Varying a nanobody against a Methylorubrum endonuclease

The starting design was a 126-residue nanobody (VHH) directed at an endonuclease from Methylorubrum, or possibly one domain of it. All structures and binding effects described here were inferred by computation, and none was observed in an experiment.

Target sequence: MICAVYLLAHKRDGTLYLGVTKDLSRRIWEHKTKAAPGFSARYAVDRLVWYEVYDRIDEAIAPEKALKKWRRAWKVALIEAMNPDWSDLYERLNA

Starting design: EVQLQASGGGLVQAGGSLRLSCAASGRPLIAYSTAWFRQAPGKEREFVTAITPIGGRTSYTDSVKGRFTISRDNAKNTVYLEMNSLKPEDTAVYYCATPREYVPSGRILESNFAYWGQGTQVTVSS

Computed backbone of the complex, before any changes:
Amino acid sequence: MICAVYLLAHKRDGTLYLGVTKDLSRRIWEHKTKAAPGFSARYAVDRLVWYEVYDRIDEAIAPEKALKKWRRAWKVALIEAMNPDWSDLYERLNA
Amino acid sequence: EVQLQASGGGLVQAGGSLRLSCAASGRPLIAYSTAWFRQAPGKEREFVTAITPIGGRTSYTDSVKGRFTISRDNAKNTVYLEMNSLKPEDTAVYYCATPREYVPSGRILESNFAYWGQGTQVTVSS
């Protein structure tokens, strides 16, 4: 299981969703199959465009709170530093 | 296109304080690690401190812990180094740097840094 803070988008430079989870692969699967009710299901935001791994979930709390307060432009800069093509990173989790 | 401008150096008596600034253009420092290095006359350039993008984690070489503080102002795209309790051994040219590509949090290697500011001289008199 992978603890992570993550960002979803519906497309390049599109609507963003911020989340934190103890099990990244399972959580992204829930978003893609709409098993996770709420904003991501409502707006079809299910492309994994960025994530950062943590050893324990409690280590992810402060980073998630900080990222929640970031301006959109700063989140976009973070995504493009890691993933300039806005590729869906989900398949790479299972390699 | 990535440009870093280090400033704030000067002459100060031992025990004094200085604040260095590293302003960036062409790159949002919020998305990359930023580090300070220093080079004293006749010595190899050495790591001083770094700050990571998310979480704002900081690291310091042992000789400056408790005396130096790195911080970041994201709105100004600027990283600062507050230096307190300065010693003659801190005399050096100080450089700020950022890596060519995204560097995972908690992993700071000098070889990853590609963009370097002009140095700023810090001189601490006894």

Residues are numbered sequentially along each chain, without an antibody numbering scheme. In the starting model, the binder's CDR1 lay along a target helix, with Pro28 against target Ala77, Ala31 against Leu78 and Tyr32 against Ala81. Binder Ile30 rested on target Trp70 and Trp74, the latter also met by the binder's framework Asn74. From CDR2, Ile54 reached a hydrophobic patch formed by target Trp50, Pro63 and Leu67. From CDR3, Tyr102 hydrogen-bonded to target Glu52 and leaned on Ala81 and Met82.

Each variant was made from, and compared with, the best design so far, called the template. All mutations were in the binder.

1. Arg57→Gly probably made no difference to binding, as modelled. This CDR2 arginine had only grazed target Tyr54, and glycine made no lasting contact. Since a long, charged side chain could be removed without apparent cost, it seemed to contribute little. The starting design remained the template.

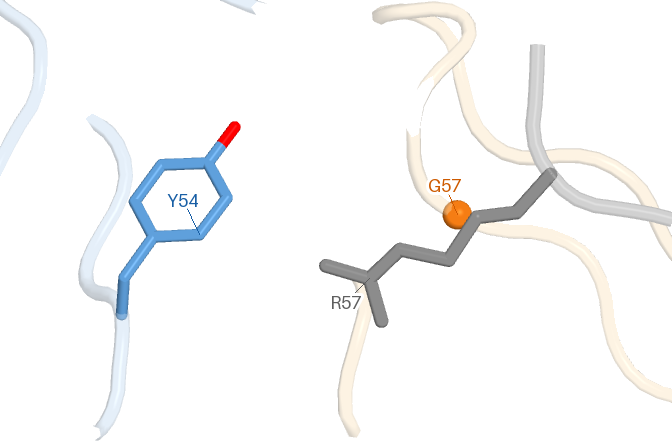
Arg57→Gly near target Tyr54, with the old side chain in gray, the new residue in orange and the target in blue. Each close-up shows one of several predicted models, with close polar atoms joined by dashes; only those that persist from model to model count as bonds in the text.

2. Ala31→Trp was expected to weaken the complex with the target. The small CDR1 alanine had sat against target Leu78, whereas the variant could not be placed on the target with confidence. A bulky indole may have been too large for a position so close to the helix, though no reliable model was available to show this. The mutation was dropped.

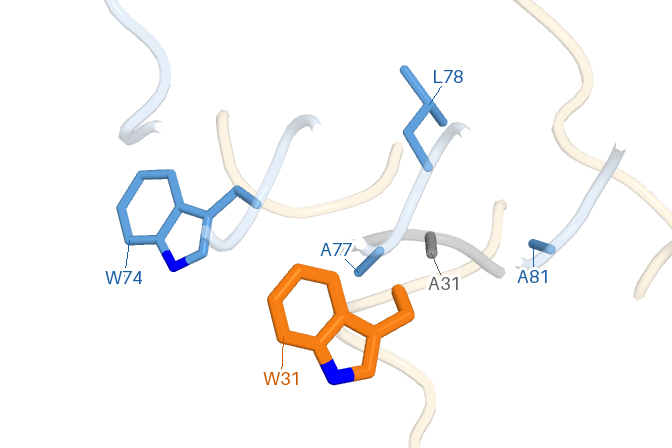
Ala31→Trp with target Trp74, Ala77, Leu78 and Ala81.

3. Relative to the template, Tyr32→Ile/Ile54→His made the nanobody a poorer binder in the prediction. Tyr32 in CDR1 had covered target Ala81, and Ile54 in CDR2 had met target Trp50, Pro63 and Leu67. The variant's placement was uncertain, so its new contacts could not be read. Losing an aromatic ring or putting polar histidine into a hydrophobic patch could each have hurt, but the two effects were not separated. Neither mutation was kept.

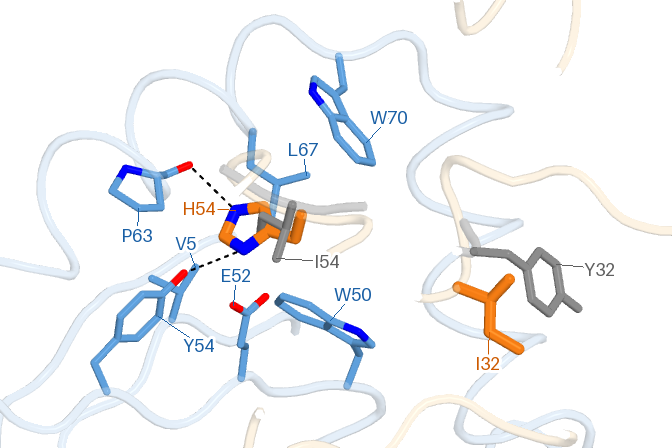
Tyr32→Ile/Ile54→His with target residues including Trp50, Pro63, Leu67 and Trp70.

4. Gly106→Asn, compared with the template, was predicted to enhance affinity for the target. The CDR3 glycine had made no stable contact. Asparagine hydrogen-bonded to the backbone of target Val53 and lay against target Tyr54, while the backbone of binder Ser105 gained a hydrogen bond to target Glu52. An amide can both donate and accept hydrogen bonds, which suits the exposed backbone of a strand, and here it plausibly anchored the loop. This variant became the template.

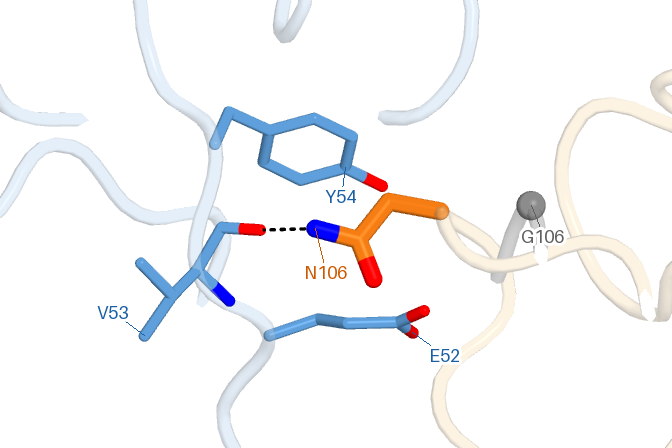
Gly106→Asn with target Glu52, Val53 and Tyr54, the old binder laid onto the new pose.

5. With Gly55→Val, modelled target binding was enhanced. Glycine at this CDR2 position had scarcely reached target Pro63, but valine settled against both Ala62 and Pro63. Elsewhere, binder Asn106 came to rest on target Glu52, and binder Tyr102 lost its hydrogen bond to that glutamate. The added nonpolar packing beside binder Ile54 apparently outweighed that loss. Val55 was carried forward.

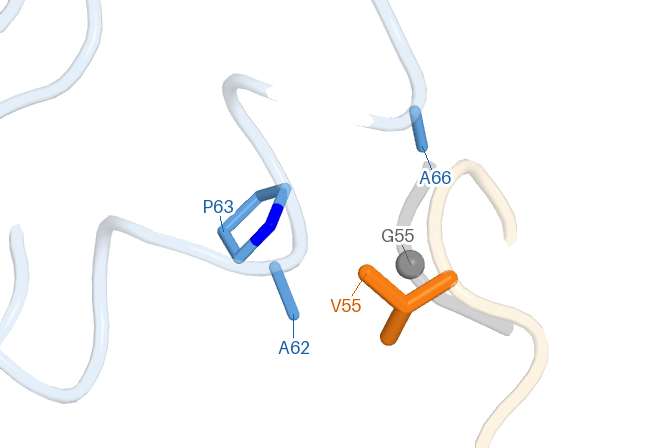
Gly55→Val with target Ala62, Pro63 and Ala66.

6. Ser33→Ala was predicted to improve binding. Neither residue at this CDR1 position touched the target consistently, so the contacts did not explain the gain. Removing the hydroxyl may have affected the binder's own packing or loop shape. Ala33 joined Val55 and Asn106 in the template.

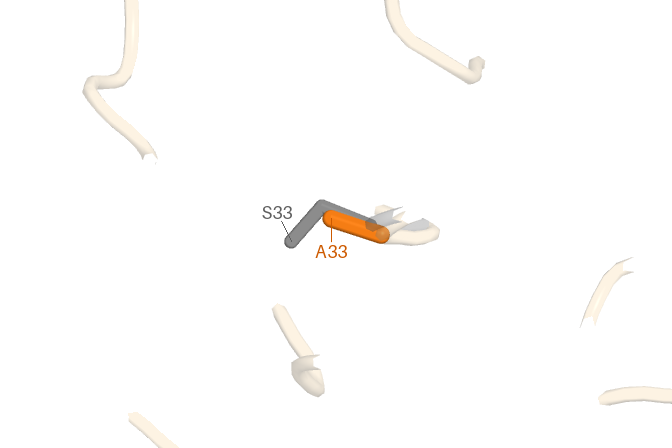
Ser33→Ala, with no target residue close enough to be drawn.

7. Asn106→Gly was expected to weaken the complex greatly. Reverting this CDR3 position removed its hydrogen bond to the backbone of target Val53 and its packing on target Glu52, and binder Pro104 also came away from Glu52. Binder Tyr102 regained its hydrogen bond to that glutamate, evidently without making up the difference. The result supported Asn106 as an anchor for the loop, and the template kept it.

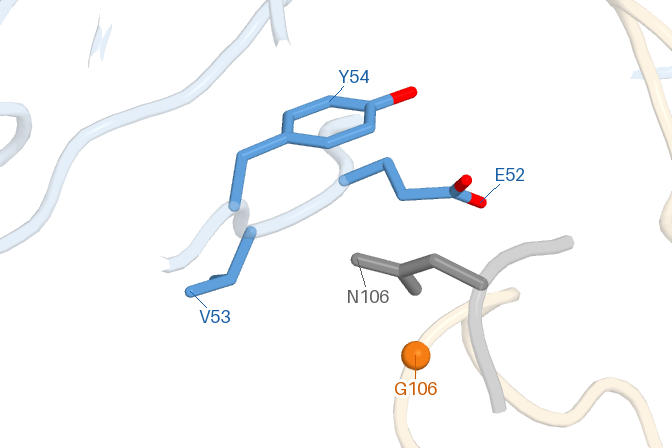
Asn106→Gly with target Glu52, Val53 and Tyr54.

8. Relative to the template, Pro28→Thr gave a roughly equivalent binder in the calculations. Threonine rested on target Ala77 just as proline had, suggesting that this CDR1 contact did not depend on proline's rigid ring. The template was unchanged.

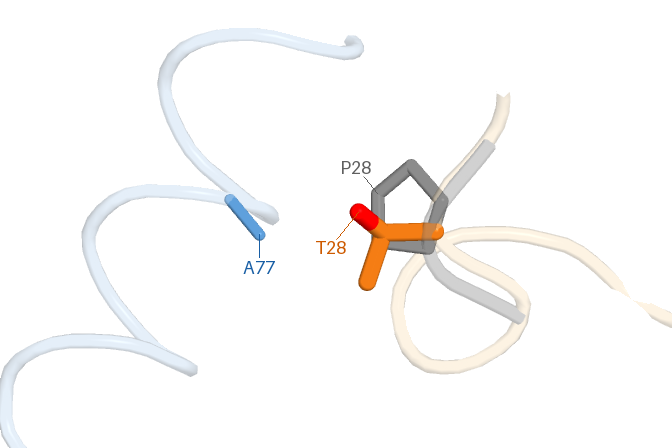
Pro28→Thr with target Ala77.

9. Asn112→Gln, compared with the template, was predicted to preserve affinity. The mutation lengthened a CDR3 amide side chain by one methylene group, and neither version engaged the target. A conservative change outside the interface was apparently tolerated, but it was not adopted.

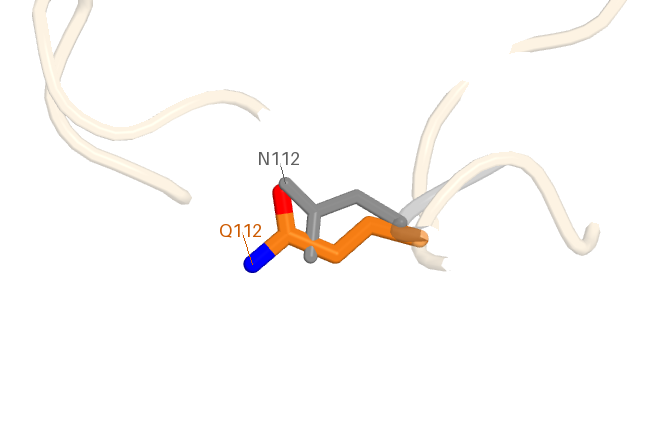
Asn112→Gln, with no target residue close enough to be drawn.

10. With Asn106→Ser, computed target binding was sharply diminished. Asparagine had packed on target Glu52 and bonded to the backbone of Val53, while serine merely brushed both. Being polar was therefore not enough at this CDR3 position, and the shorter side chain likely could not reach the backbone in the same way. Asn106 stayed.

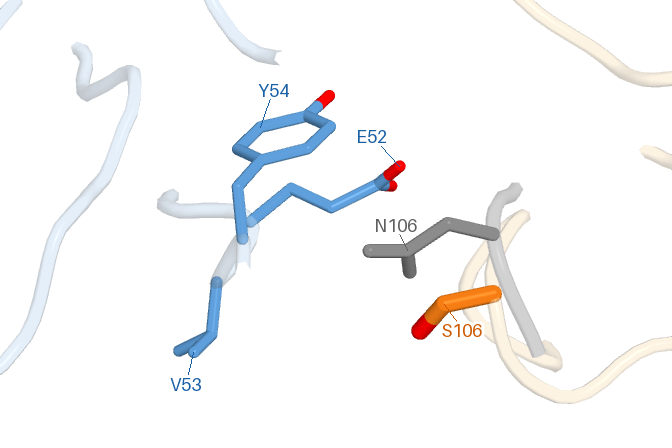
Asn106→Ser with target Glu52, Val53 and Tyr54.

11. Ser111→Gly was predicted to impair binding. This CDR3 position had no lasting target contact before or after, leaving no direct explanation at the interface. Glycine allows more backbone conformations and might have loosened the loop. The template retained serine.

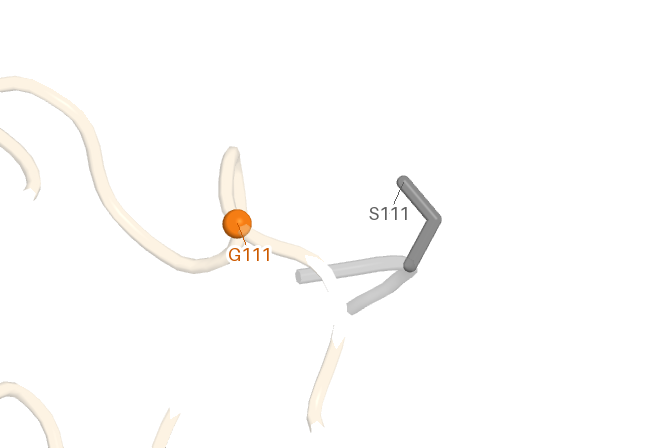
Ser111→Gly, the old binder laid onto the new pose, with no target residue close enough to be drawn.

12. Asn106→Tyr was expected to weaken the complex substantially. Tyrosine only skimmed target Val53, reproducing neither the backbone hydrogen bond nor the packing on target Glu52. Binder Tyr102 again recovered its bond to Glu52, and again this did not compensate. Together with glycine and serine, the result suggested that the position needed the reach and geometry of asparagine's amide, which extra bulk could not replace. The variant was set aside.

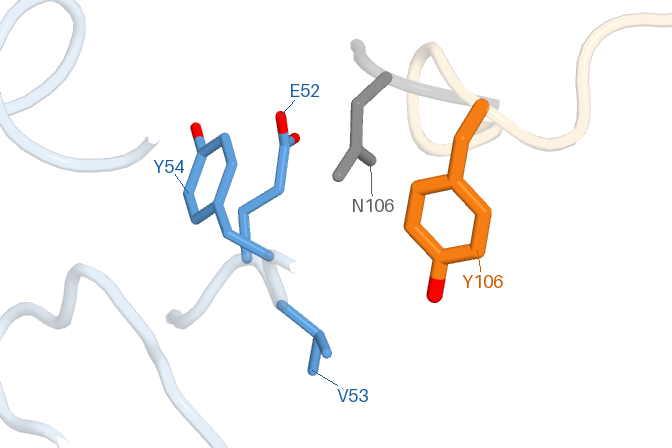
Asn106→Tyr with target Glu52, Val53 and Tyr54.

13. Relative to the template, Pro28→Trp/Ala31→Val made the nanobody a better binder, as modelled. In CDR1, position 28 exchanged its contact with target Ala77 for one with target Trp74. Val31 kept alanine's contact with target Leu78 and added Trp70 and Ala77, while binder Ile54 lost a contact with Leu78. Valine may have filled space around the helix without the crowding suspected for tryptophan at position 31, and Trp28 offered a broad surface to a target aromatic ring. Neither mutation was tested alone, so the gain belonged to the pair. Both entered the template.

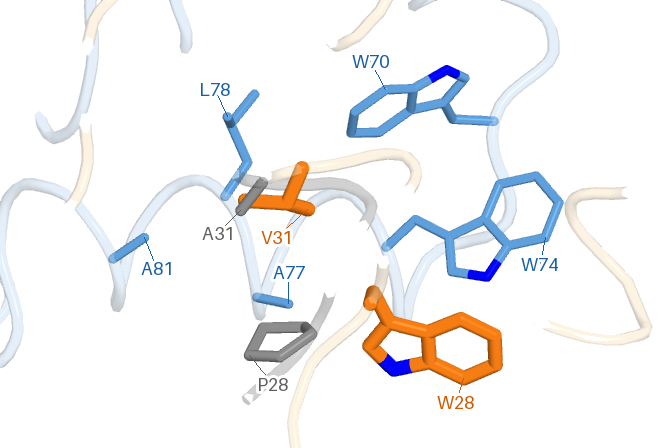
Pro28→Trp/Ala31→Val with target Trp70, Trp74, Ala77, Leu78 and Ala81.

14. Tyr102→Asp, compared with the template, was predicted to reduce affinity. In this template, the CDR3 tyrosine hydrogen-bonded to target Trp50 and Glu52 and packed against Leu78, Ala81 and Met82. Aspartate hardly reached even Ala81. Binder Ile54 also left target Trp50 and binder Pro104 left Glu52, although binder Val31 and Asn106 picked up contacts with target Trp74 and Glu52, respectively. A short carboxylate was presumably ill suited to a nonpolar surface beside a glutamate of like charge. Tyr102 was retained.

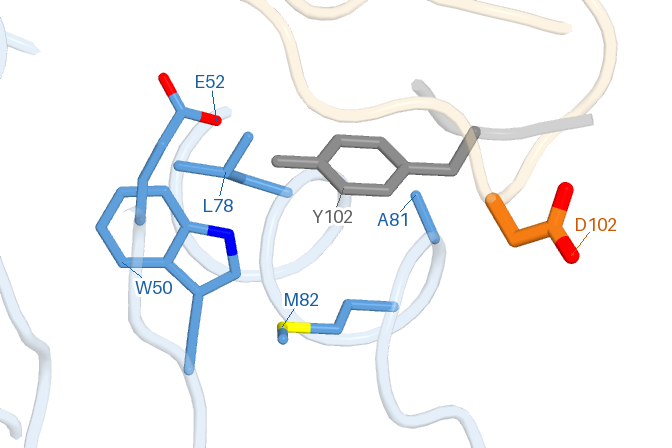
Tyr102→Asp with target Trp50, Glu52, Leu78, Ala81 and Met82.

15. With Asn106→Gly, now on the template carrying Trp28 and Val31, predicted binding was diminished, though less severely than before. The hydrogen bond to the backbone of target Val53 vanished, as did the bond from the binder's Ser105 backbone to target Glu52. Binder Tyr102 lost its bond to target Trp50 and its packing on Met82, while binder Ile54 regained contact with target Leu78. The spread of these losses suggested that Asn106 helped position the rest of CDR3. The template stood.

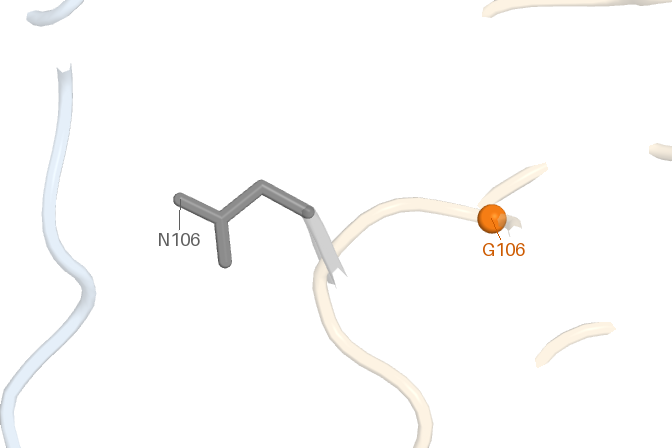
Asn106→Gly, the old binder laid onto the new pose, with no target residue close enough to be drawn.

16. Ile54→Leu/Ser105→Tyr was predicted to impair binding severely. In CDR2, leucine kept isoleucine's contacts with target Leu67 and Trp70 but lost Trp50 and Pro63. In CDR3, Ser105 had bonded to target Glu52 through both backbone and side chain, whereas tyrosine lay against target Tyr54 instead. Also lost were binder Tyr102's bond to target Trp50, Pro104's packing on Glu52 and Asn106's bond to the Val53 backbone. Either the altered branching at position 54 or the bulk at 105 could have been responsible. Both mutations were rejected.

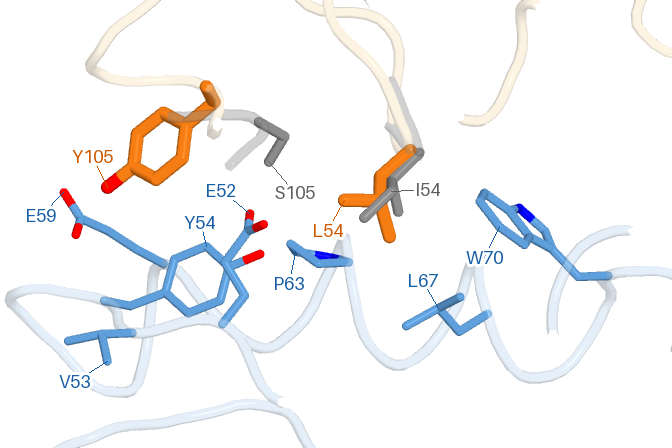
Ile54→Leu/Ser105→Tyr with target residues including Glu52, Val53, Tyr54, Pro63, Leu67 and Trp70.

The best design overall was variant 13, which carried Pro28→Trp/Ala31→Val/Ser33→Ala/Gly55→Val/Gly106→Asn. It was predicted to bind far better than the starting design, and its interface was modelled with confidence.

Final design: EVQLQASGGGLVQAGGSLRLSCAASGRWLIVYATAWFRQAPGKEREFVTAITPIVGRTSYTDSVKGRFTISRDNAKNTVYLEMNSLKPEDTAVYYCATPREYVPSNRILESNFAYWGQGTQVTVSS

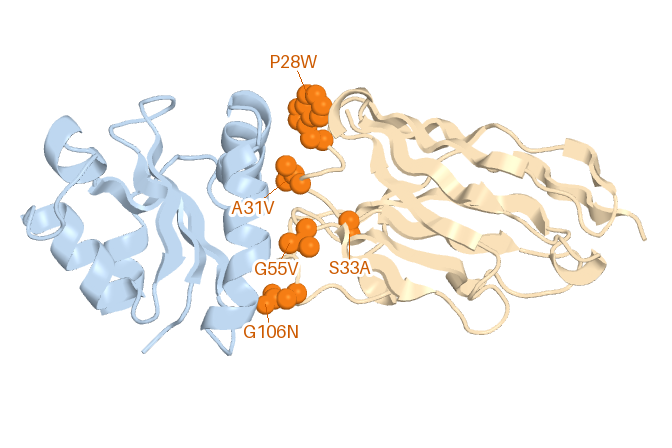
The final complex, with the target in pale blue, the binder in pale orange and side chains that differ from the start as orange spheres.

For this target, the predictions favored precise hydrogen bonding along the strand carrying Glu52 and Val53. The clearest preference was for asparagine at binder position 106, bonded to the Val53 backbone. Beside it, binder Pro104 and Ser105 engaged target Glu52, and binder Tyr102 joined polar and nonpolar surfaces, offering its hydroxyl to target Trp50 and Glu52 and its ring to Leu78, Ala81 and Met82.

Elsewhere the predictions favored fitted hydrophobic side chains. In CDR2, Val55 covered target Ala62 and Pro63, next to Ile54 on Trp50, Pro63, Leu67 and Trp70. In CDR1, Trp28 and Val31, favored as a pair, joined Ile30 and Tyr32 over target Trp70 and the helix from Trp74 to Ala81. Binder Ala33 and Ser111 were preferred without any direct contact, while positions 57 and 112 tolerated the changes tried.

The predictions argued against glycine, serine or tyrosine at binder position 106, aspartate at 102, tryptophan at 31 and glycine at 111. Both paired changes that replaced binder Ile54 also fared poorly, a reason for caution there even though its own contribution was never isolated.